The target is a SecDF P1 head subdomain domain-containing protein from Stenotrophomonas.

Target sequence: MKRLISVALLLALTACGSGTPASNEALHAPHAGVQVQLRAVDAIGQGTLEWQGRPLSLREPALATSADIIDVSTNLDPANHPALAFRFRPEAAERLNKATEALVGKQVAVTVDDHVLTVATVQGPFGTNMQVSSAGASAQQIQDLARYIT

Starting minibinder sequence: SEKELLEALAKLMKKEAKEVQPDDAKLEVDKDSVLFRDLGRDNRGQAFARYKRTTDGTVDFIHLQADVKKTDDGKWEILTLSQVLEPE

Folding the sequences together gives this model.
């Protein structure tokens, strides 16, 4: 749903900005005022967060936070839908790989400032890089989100 | 040929992915899922493939996407490999 993402995040991202570099030489870590988290799902149907019109509860502590992320960028998935790509620093990547192995078949959520971007099932371990495809966001919305985060 | 390129990329992504999988995990590419997108400059591309993952009788699928670059000697190299998380 474009309304939730575009209203809240677009207002925060309306400052003048040029396009984000797509170079592997430039890293764009989350800035200190933005909290990105990866958390295991505790329950759907309960909790204070919302995803797809349903309450959502997430487990503490986060599996990864902004402090673990060294790059946030935009990409296109194979169907040309916009996506966010995250790269984790090496020691966090090792920890995350172990944690996600234990979570295969279970759900995780990605949040930005307690706004849920997505909930997904862990299909296999990951840790170094993670890509989140958007189910309904425009390319502009995903670019604005990436600028907001970095 | 295109078929040979897709097979080479699927093998390359599988090799990279195996470094973070459990020792008993087996990855089998879904050959019909393999895609390559030429970005049109700097010898850059994007590759995608879905893999059937089997671990001690459990079967699931993982989705991998790579940013790739063609080197001066004509071989493809992975720059980044990501697991694509699909929303529920």
């Amino acid at each position: 749903m474009k309304r939730l993402i575009s209203v809240a995040l677009l207002l925060a991202l309306t400052a003048c900005g040029s396009g984000t570099p797509a170079s592997n030489e430039a890293l764009h870590a989350p800035h200190a005022g933005v909290q990105v988290q990866l958390r295991a799902v505790d329950a759907i149907g309960q909790g204070t967060l919302e995803w797809q019109g349903r309450p959502l509860s997430l487990r503490e502590p986060a599996l990864a936070t902004s402090a673990d992320i060294i790059d946030v960028s935009t990409n296109l998935d194979p169907a040309n839908h916009p996506a966010l790509a995250f790269r984790f620093r090496p020691e966090a990547a090792e920890r995350l790989n172990k944690a996600t192995e234990a979570l295969v078949g279970k759900q995780v959520a990605v949040t930005v400032d307690d706004h849920v971007l997505t909930v997904a099932t862990v299909q296999g371990p990951f840790g170094t890089n993670m890509q989140v495809s958007s189910a309904g966001a425009s390319a502009q919305q995903i670019q604005d989100l990436a600028r907001y985060i970095t | 040929s295109e078929k040979e390129l897709l097979e080479a990329l699927a093998k390359l992504m599988k090799k990279e992915a195996k470094e973070v999988q459990p020792d008993d995990a087996k990855l089998e590419v879904d050959k019909d899922s393999v895609l390559f997108r030429d970005l049109g400059r700097d010898n850059r591309g994007q590759a995608f493939a879905r893999y059937k993952r089997t671990t001690d009788g459990t079967v699931d699928f993982i989705h991998l996407q790579a940013d790739v670059k063609k080197t001066d000697d004509g071989k493809w190299e992975i720059l980044t490999l990501s697991q694509v998380l699909e929303p529920e």

All structures and effects on binding described here are computational predictions, and none has been measured.

The first candidate, R37->D, is predicted to be a far looser binder than the starting design, which remains the current lead. R37, on the binder's second strand, hydrogen bonds to target N80, whereas the aspartate variant cannot be placed reliably on the target. Aspartate is much shorter than arginine and opposite in charge, so it probably cannot reach across and donate the same bond.

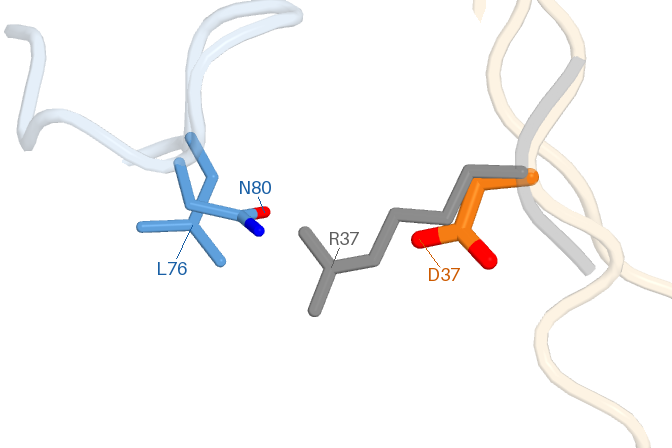
R37->D, overlaid on the earlier pose near target L76 and N80, with the old side chain in gray, the new one in orange and target residues in blue. In every panel, a dashed line is a polar contact in that particular model; the text follows the consensus of the predictions, so the two can differ.

The F48->Y variant performs worse in prediction than the current lead. F48, on the binder's third strand, rests against target P78, a common pairing of an aromatic face with a proline ring. Tyrosine adds only a hydroxyl, which may be awkward to accommodate here, but the variant has no dependable bound structure in which to check this.

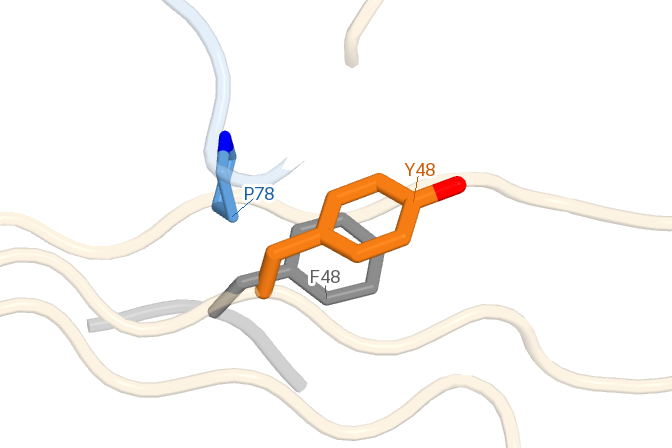
F48->Y beside target P78.

S82->Y is predicted to strengthen binding and is carried forward. On the binder's fifth strand, serine touches only target N129, while tyrosine spreads over target A85, N129 and Q131. Binder T80 also comes to rest on target N129, although binder Q83 loses its hydrogen bond to the target P125 backbone and binder E88 loses contact with target Q107. The broad ring probably covers enough of the target's strands to outweigh these losses.

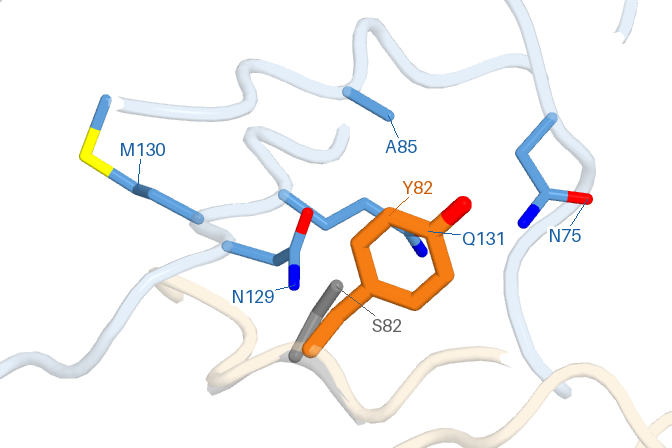
S82->Y with target A85, N129 and Q131.

Against the new current lead, R37->Y is expected to lose heavily on binding. The arginine's hydrogen bond to target N80 gives way to a complex with no well-defined arrangement. Tyrosine is large and can donate a hydrogen bond, so these properties alone seem insufficient without arginine's flexibility or charged tip.

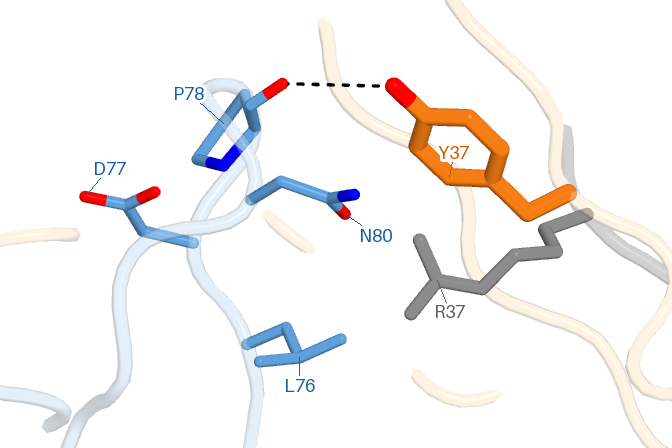
R37->Y with target L76, D77, P78 and N80.

F48->Y, now made in the binder carrying Y82, again gives looser predicted binding than the current lead. This time the complex is interpretable: tyrosine lies on target P78 as phenylalanine does, and binder L85 gains contact with target V132. These contacts do not explain the decline, but its recurrence suggests that the position prefers a ring without a hydroxyl.

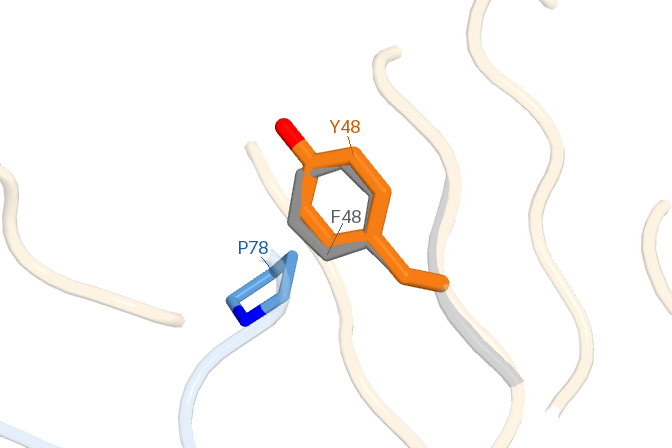
F48->Y at target P78, with the earlier binder overlaid on the new pose.

The Q83->F variant is computed to perform worse than the current lead. This fifth-strand position keeps its packing on target F126 and its backbone pairing with target N129 and Q131, but phenylalanine cannot make glutamine's hydrogen bond to the target G124 backbone. Elsewhere, binder D60 meets target V104 and binder F61 pairs with the backbone of target Q123 and G124, while binder V20, Q21 and P22 release target N97, P125 and E101, respectively. The ring appears to shift the binder into a less favorable seating.

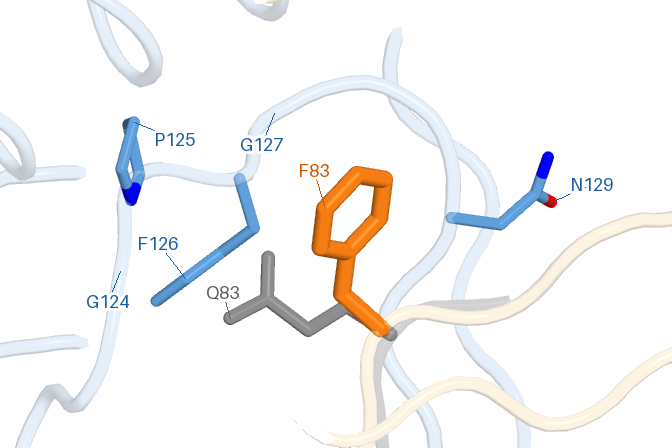
Q83->F with target G124, P125, F126 and N129.

L81->F greatly weakens modelled binding. In the current lead, this fifth-strand leucine hydrogen bonds to target N129 through its backbone, and the variant yields no trustworthy complex. Phenylalanine has the same backbone, so that contact does not explain the result; the larger side chain may disturb how the strand sits within the binder.

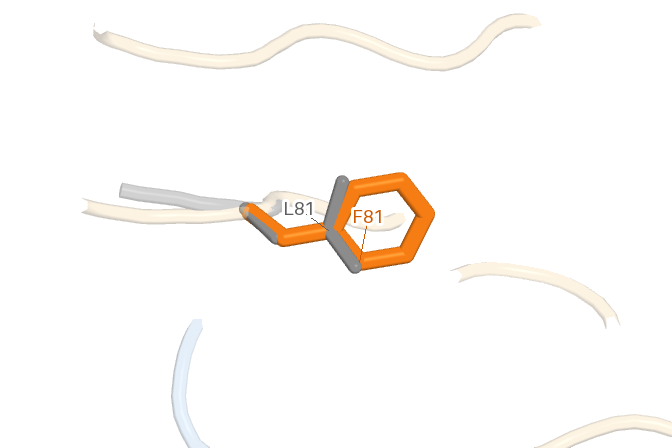
L81->F, with no target residue near enough to be drawn.

L81->S + L85->H is predicted to lose to the current lead by a wide margin. Both leucines belong to the binder's fifth strand, where L81 bonds through its backbone to target N129, and L85 packs against target F126 and M130 while pairing with the backbone of target Q131. The variant finds no convincing placement. A polar histidine plausibly suits that hydrophobic patch poorly, but its effect cannot be separated from the serine's.

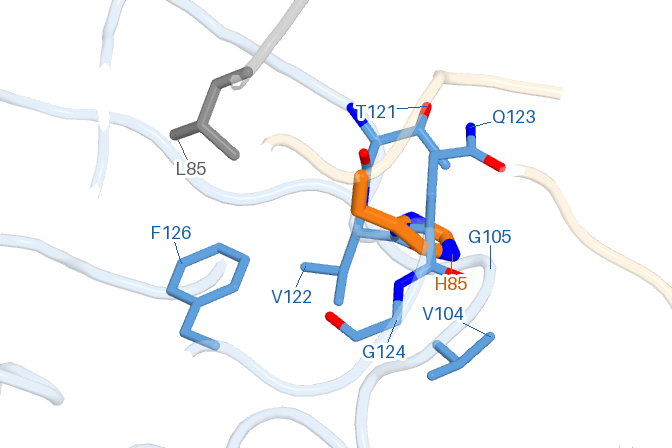
L85->H, overlaid on the earlier pose near target V104, V122 and F126.

Q65->Y is expected to make the binder far looser than the current lead. From the binder's fourth strand, Q65 hydrogen bonds to both target Q131 and the backbone of target L76, bridging separate stretches of the target chain. With tyrosine, the binding mode becomes uncertain. A rigid ring probably cannot replace a slender amide that offers both a donor and an acceptor.

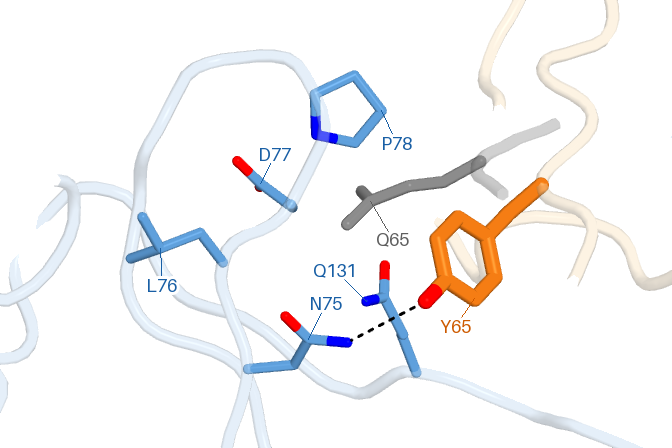
Q65->Y with target N75, L76 and Q131.

The E86->Y variant performs far better in prediction and becomes the current lead. In the loop after the binder's fifth strand, glutamate only grazes target A120 and T121, whereas tyrosine settles against target S133. Binder Q83 also regains its bond to the target P125 backbone, and binder E88 gains packing on target Q107 and V119. The ring seems to turn a nearly idle position into an anchor that steadies its neighbors.

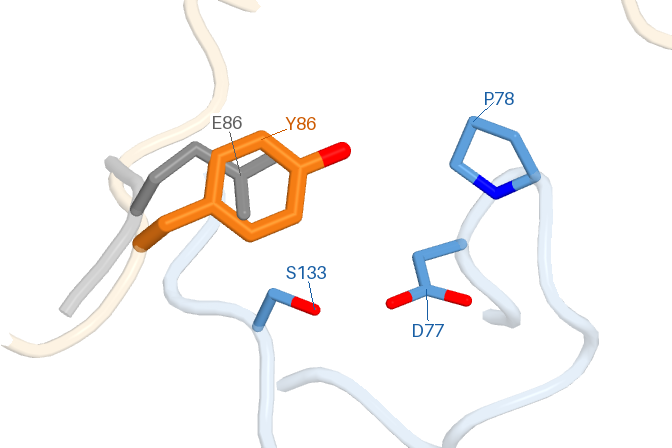
E86->Y with target D77, P78 and S133.

F61->S + L81->N sharply weakens predicted binding. In the current lead, F61 on the fourth strand hydrogen bonds through its backbone to target Q123, and binder L81 makes only glancing contact with target N129. No reliable complex emerges for the variant. Replacing both hydrophobic side chains with small polar ones may loosen the binder's own fold, although neither substitution can be blamed individually.

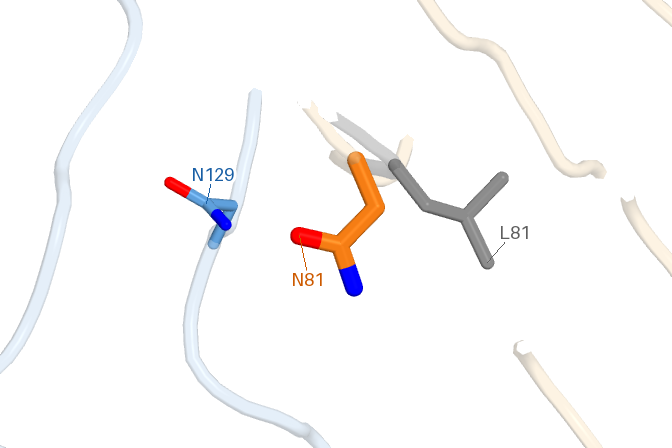
L81->N, overlaid on the earlier pose beside target N129.

Against the current lead, F48->I + L85->M loses heavily on computed binding. It removes the binder's ring from target P78 and changes the leucine that lies against target F126 and M130, leaving the bound arrangement unresolved. Both replacements are hydrophobic, which suggests that shape matters as well as hydrophobicity at one or both positions.

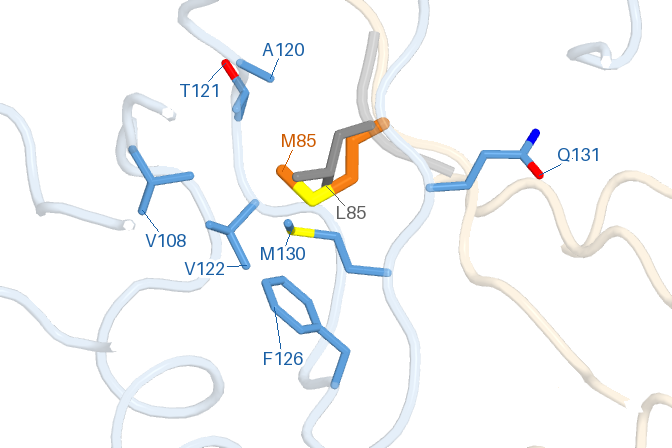
L85->M with target V122, F126, M130 and Q131.

E88->D is predicted to make a tighter binder and joins the current lead. The binder's terminal residue keeps its backbone pairing with target V119, its packing on target V119 and A120, and its hydrogen bonds to the side chain and backbone of target T121. It gives up contact with target W51, but now packs on target T121 and hydrogen bonds to target Q107, which glutamate only touches. Since the charge is the same, the gain probably comes from a shorter side chain placing the carboxylate better.

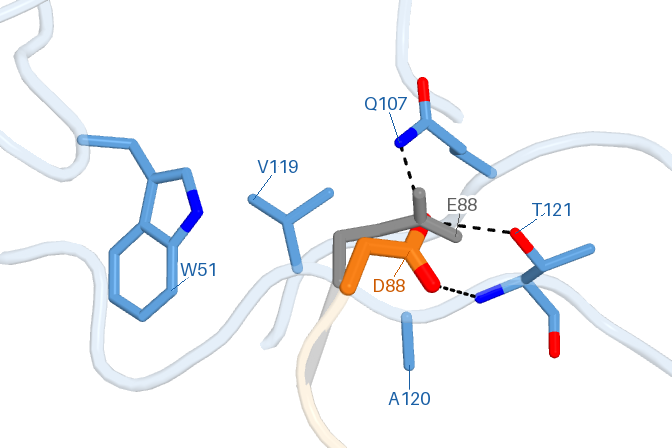
E88->D with target W51, Q107, V119, A120 and T121.

The L85->Y variant is modelled as performing far worse than the current lead. Tyrosine retains leucine's packing on target F126 and M130 and its backbone pairing with target Q131 and S133, and it also reaches target T121 and V122 and bonds to the target G124 backbone. However, binder V20 leaves target G127, and binder L81 and Q83 lose their hydrogen bonds to target N129 and P125, respectively. The larger ring may act as a wedge, gaining local contacts at the expense of the surrounding fit.

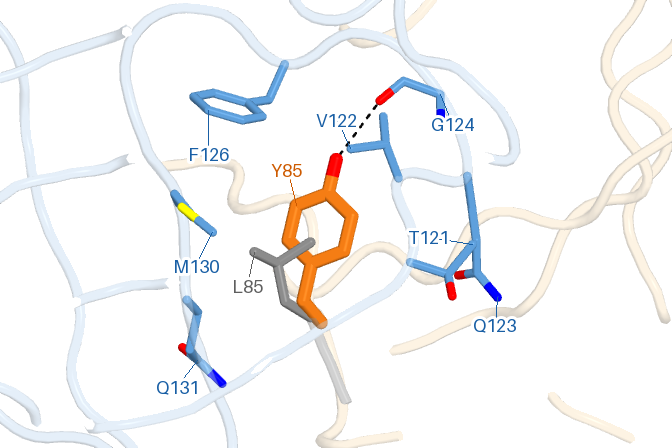
L85->Y with target T121, V122, G124, F126 and M130.

F48->R + R53->A is expected to weaken binding severely. Both positions lie on the binder's third strand, where F48 covers target P78 and R53 forms a salt bridge with target E101 while resting on target G124. The variant has no credible docked arrangement. Losing the aromatic face, the charge pair or both could account for this.

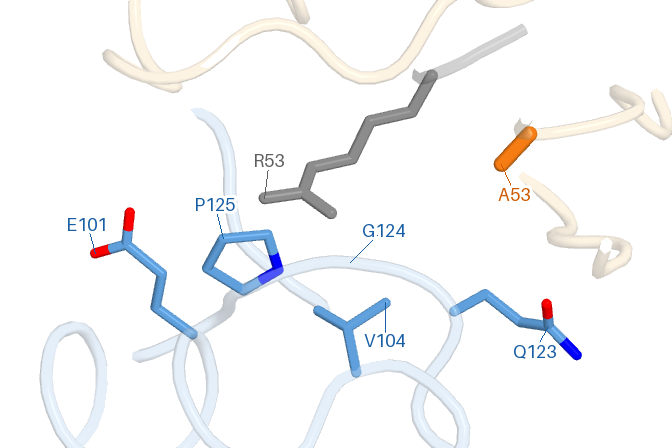
R53->A with target E101, G124 and P125.

R37->V is predicted to lose badly to the current lead. Here the binder's arginine hydrogen bonds to target N80 and to the backbone of target D77 and P78, whereas valine makes no persistent contact with the target. New packing of binder V84 on target Q131 does not compensate. Taken with the aspartate and tyrosine variants, this points to a need for arginine's long reach and multiple hydrogen bond donors.

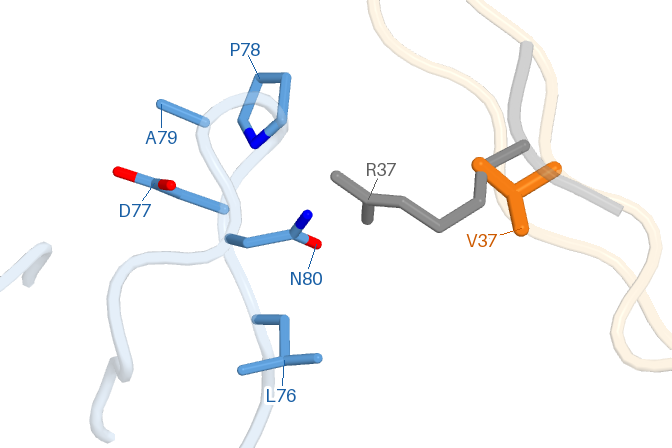
R37->V with target D77, P78 and N80.

P87->N gives a far looser binder than the current lead in prediction. This proline in the binder's terminal loop only brushes target W51, T118, V119 and S133, and asparagine does much the same, adding faint contact with target Q52 and A120. The contacts do not account for so large a loss. Proline restricts the backbone, so it may help hold binder Y86 and D88 in position.

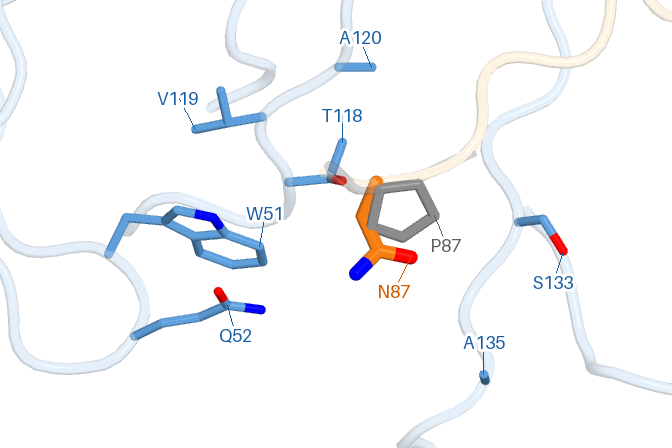
P87->N with target W51, T118, V119 and S133.

The Q21->M variant is computed to perform about on par with the current lead and is not retained. In the loop after the binder's first helix, either side chain lies against target P125. Binder D23 gains packing on target P125 but approaches the like charge of target E101, and binder P87 gains packing on target S133. Meanwhile, binder V20, P22 and L81 lose contacts with target G127, E101 and N129, respectively. These changes appear roughly to cancel.

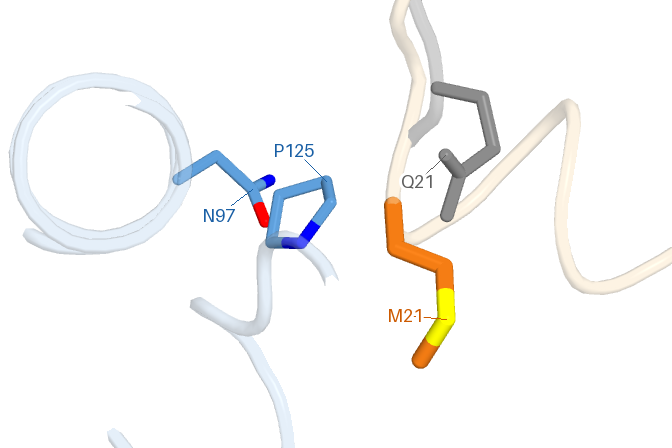
Q21->M near target N97 and P125, with the earlier binder overlaid on the new pose.

D60->Y + L79->Y strengthens predicted binding, and both substitutions are kept. On the binder's fourth strand, D60 touches only target Q123, while Y60 extends over target V104 and G105 as well. Binder position 79, on the fifth strand, has no lasting target contact as either leucine or tyrosine. The wider packing of Y60 is a plausible explanation, but no candidate isolates it, and Y79 could contribute through the binder's fold.

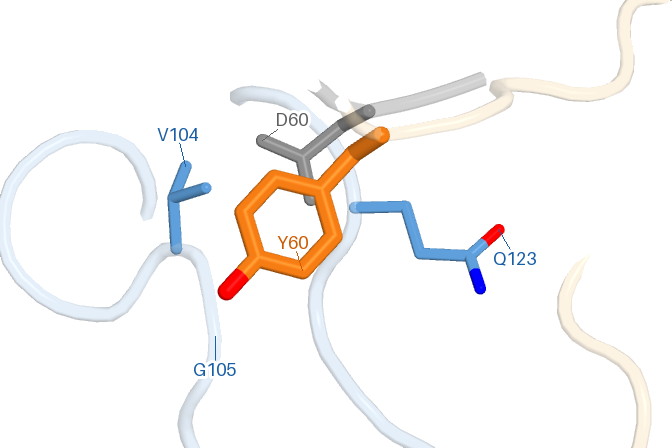
D60->Y with target V104, G105 and Q123.

The best design of the series therefore carries D60->Y + L79->Y + S82->Y + E86->Y + E88->D. It is predicted to bind far better than the starting design, and its interface is modelled with confidence.

Final minibinder sequence: SEKELLEALAKLMKKEAKEVQPDDAKLEVDKDSVLFRDLGRDNRGQAFARYKRTTDGTVYFIHLQADVKKTDDGKWEIYTLYQVLYPD

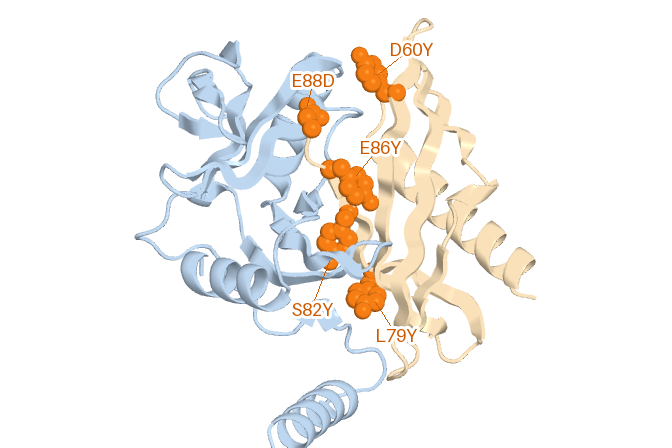
The final complex, with the target in pale blue, the binder in pale orange and the side chains that differ from the start as orange spheres.

The predictions favor a binder whose fifth strand pairs with the target backbone at N129, Q131 and S133, and whose terminal residue pairs with target V119. Along this stretch they favor tyrosine at binder position 82, over target A85, N129 and Q131, and especially at 86, against target S133. They prefer glutamine to phenylalanine at 83, where it bonds to the backbone of the target's G124 and P125 loop, and favor leucine at 85, against target F126 and M130. At 88, the shorter aspartate suits target Q107 and T121 better than glutamate.

Around that strand, the favored binder keeps R37 for hydrogen bonds to target D77, P78 and N80, F48 for packing on target P78, and Q65 to bridge target L76 and Q131. Binder R53 opposite target E101, Y60 over target V104 and G105, and F61 and Y79 also belong to the best design, although the evidence for each comes only from paired substitutions. Binder position 21 accepts methionine about as well as glutamine.

The predictions argue against shortening or stiffening the binder's R37, putting rings in place of its hydrogen-bonding Q65 and Q83, adding a hydroxyl to F48 or enlarging L85. They also caution against treating binder L81 and P87 as free to change because their side chains make little contact with the target. Added aromatic bulk is favored where a small or lightly engaged polar residue faces uncovered target surface, and disfavored where the existing side chain already makes a specific fit.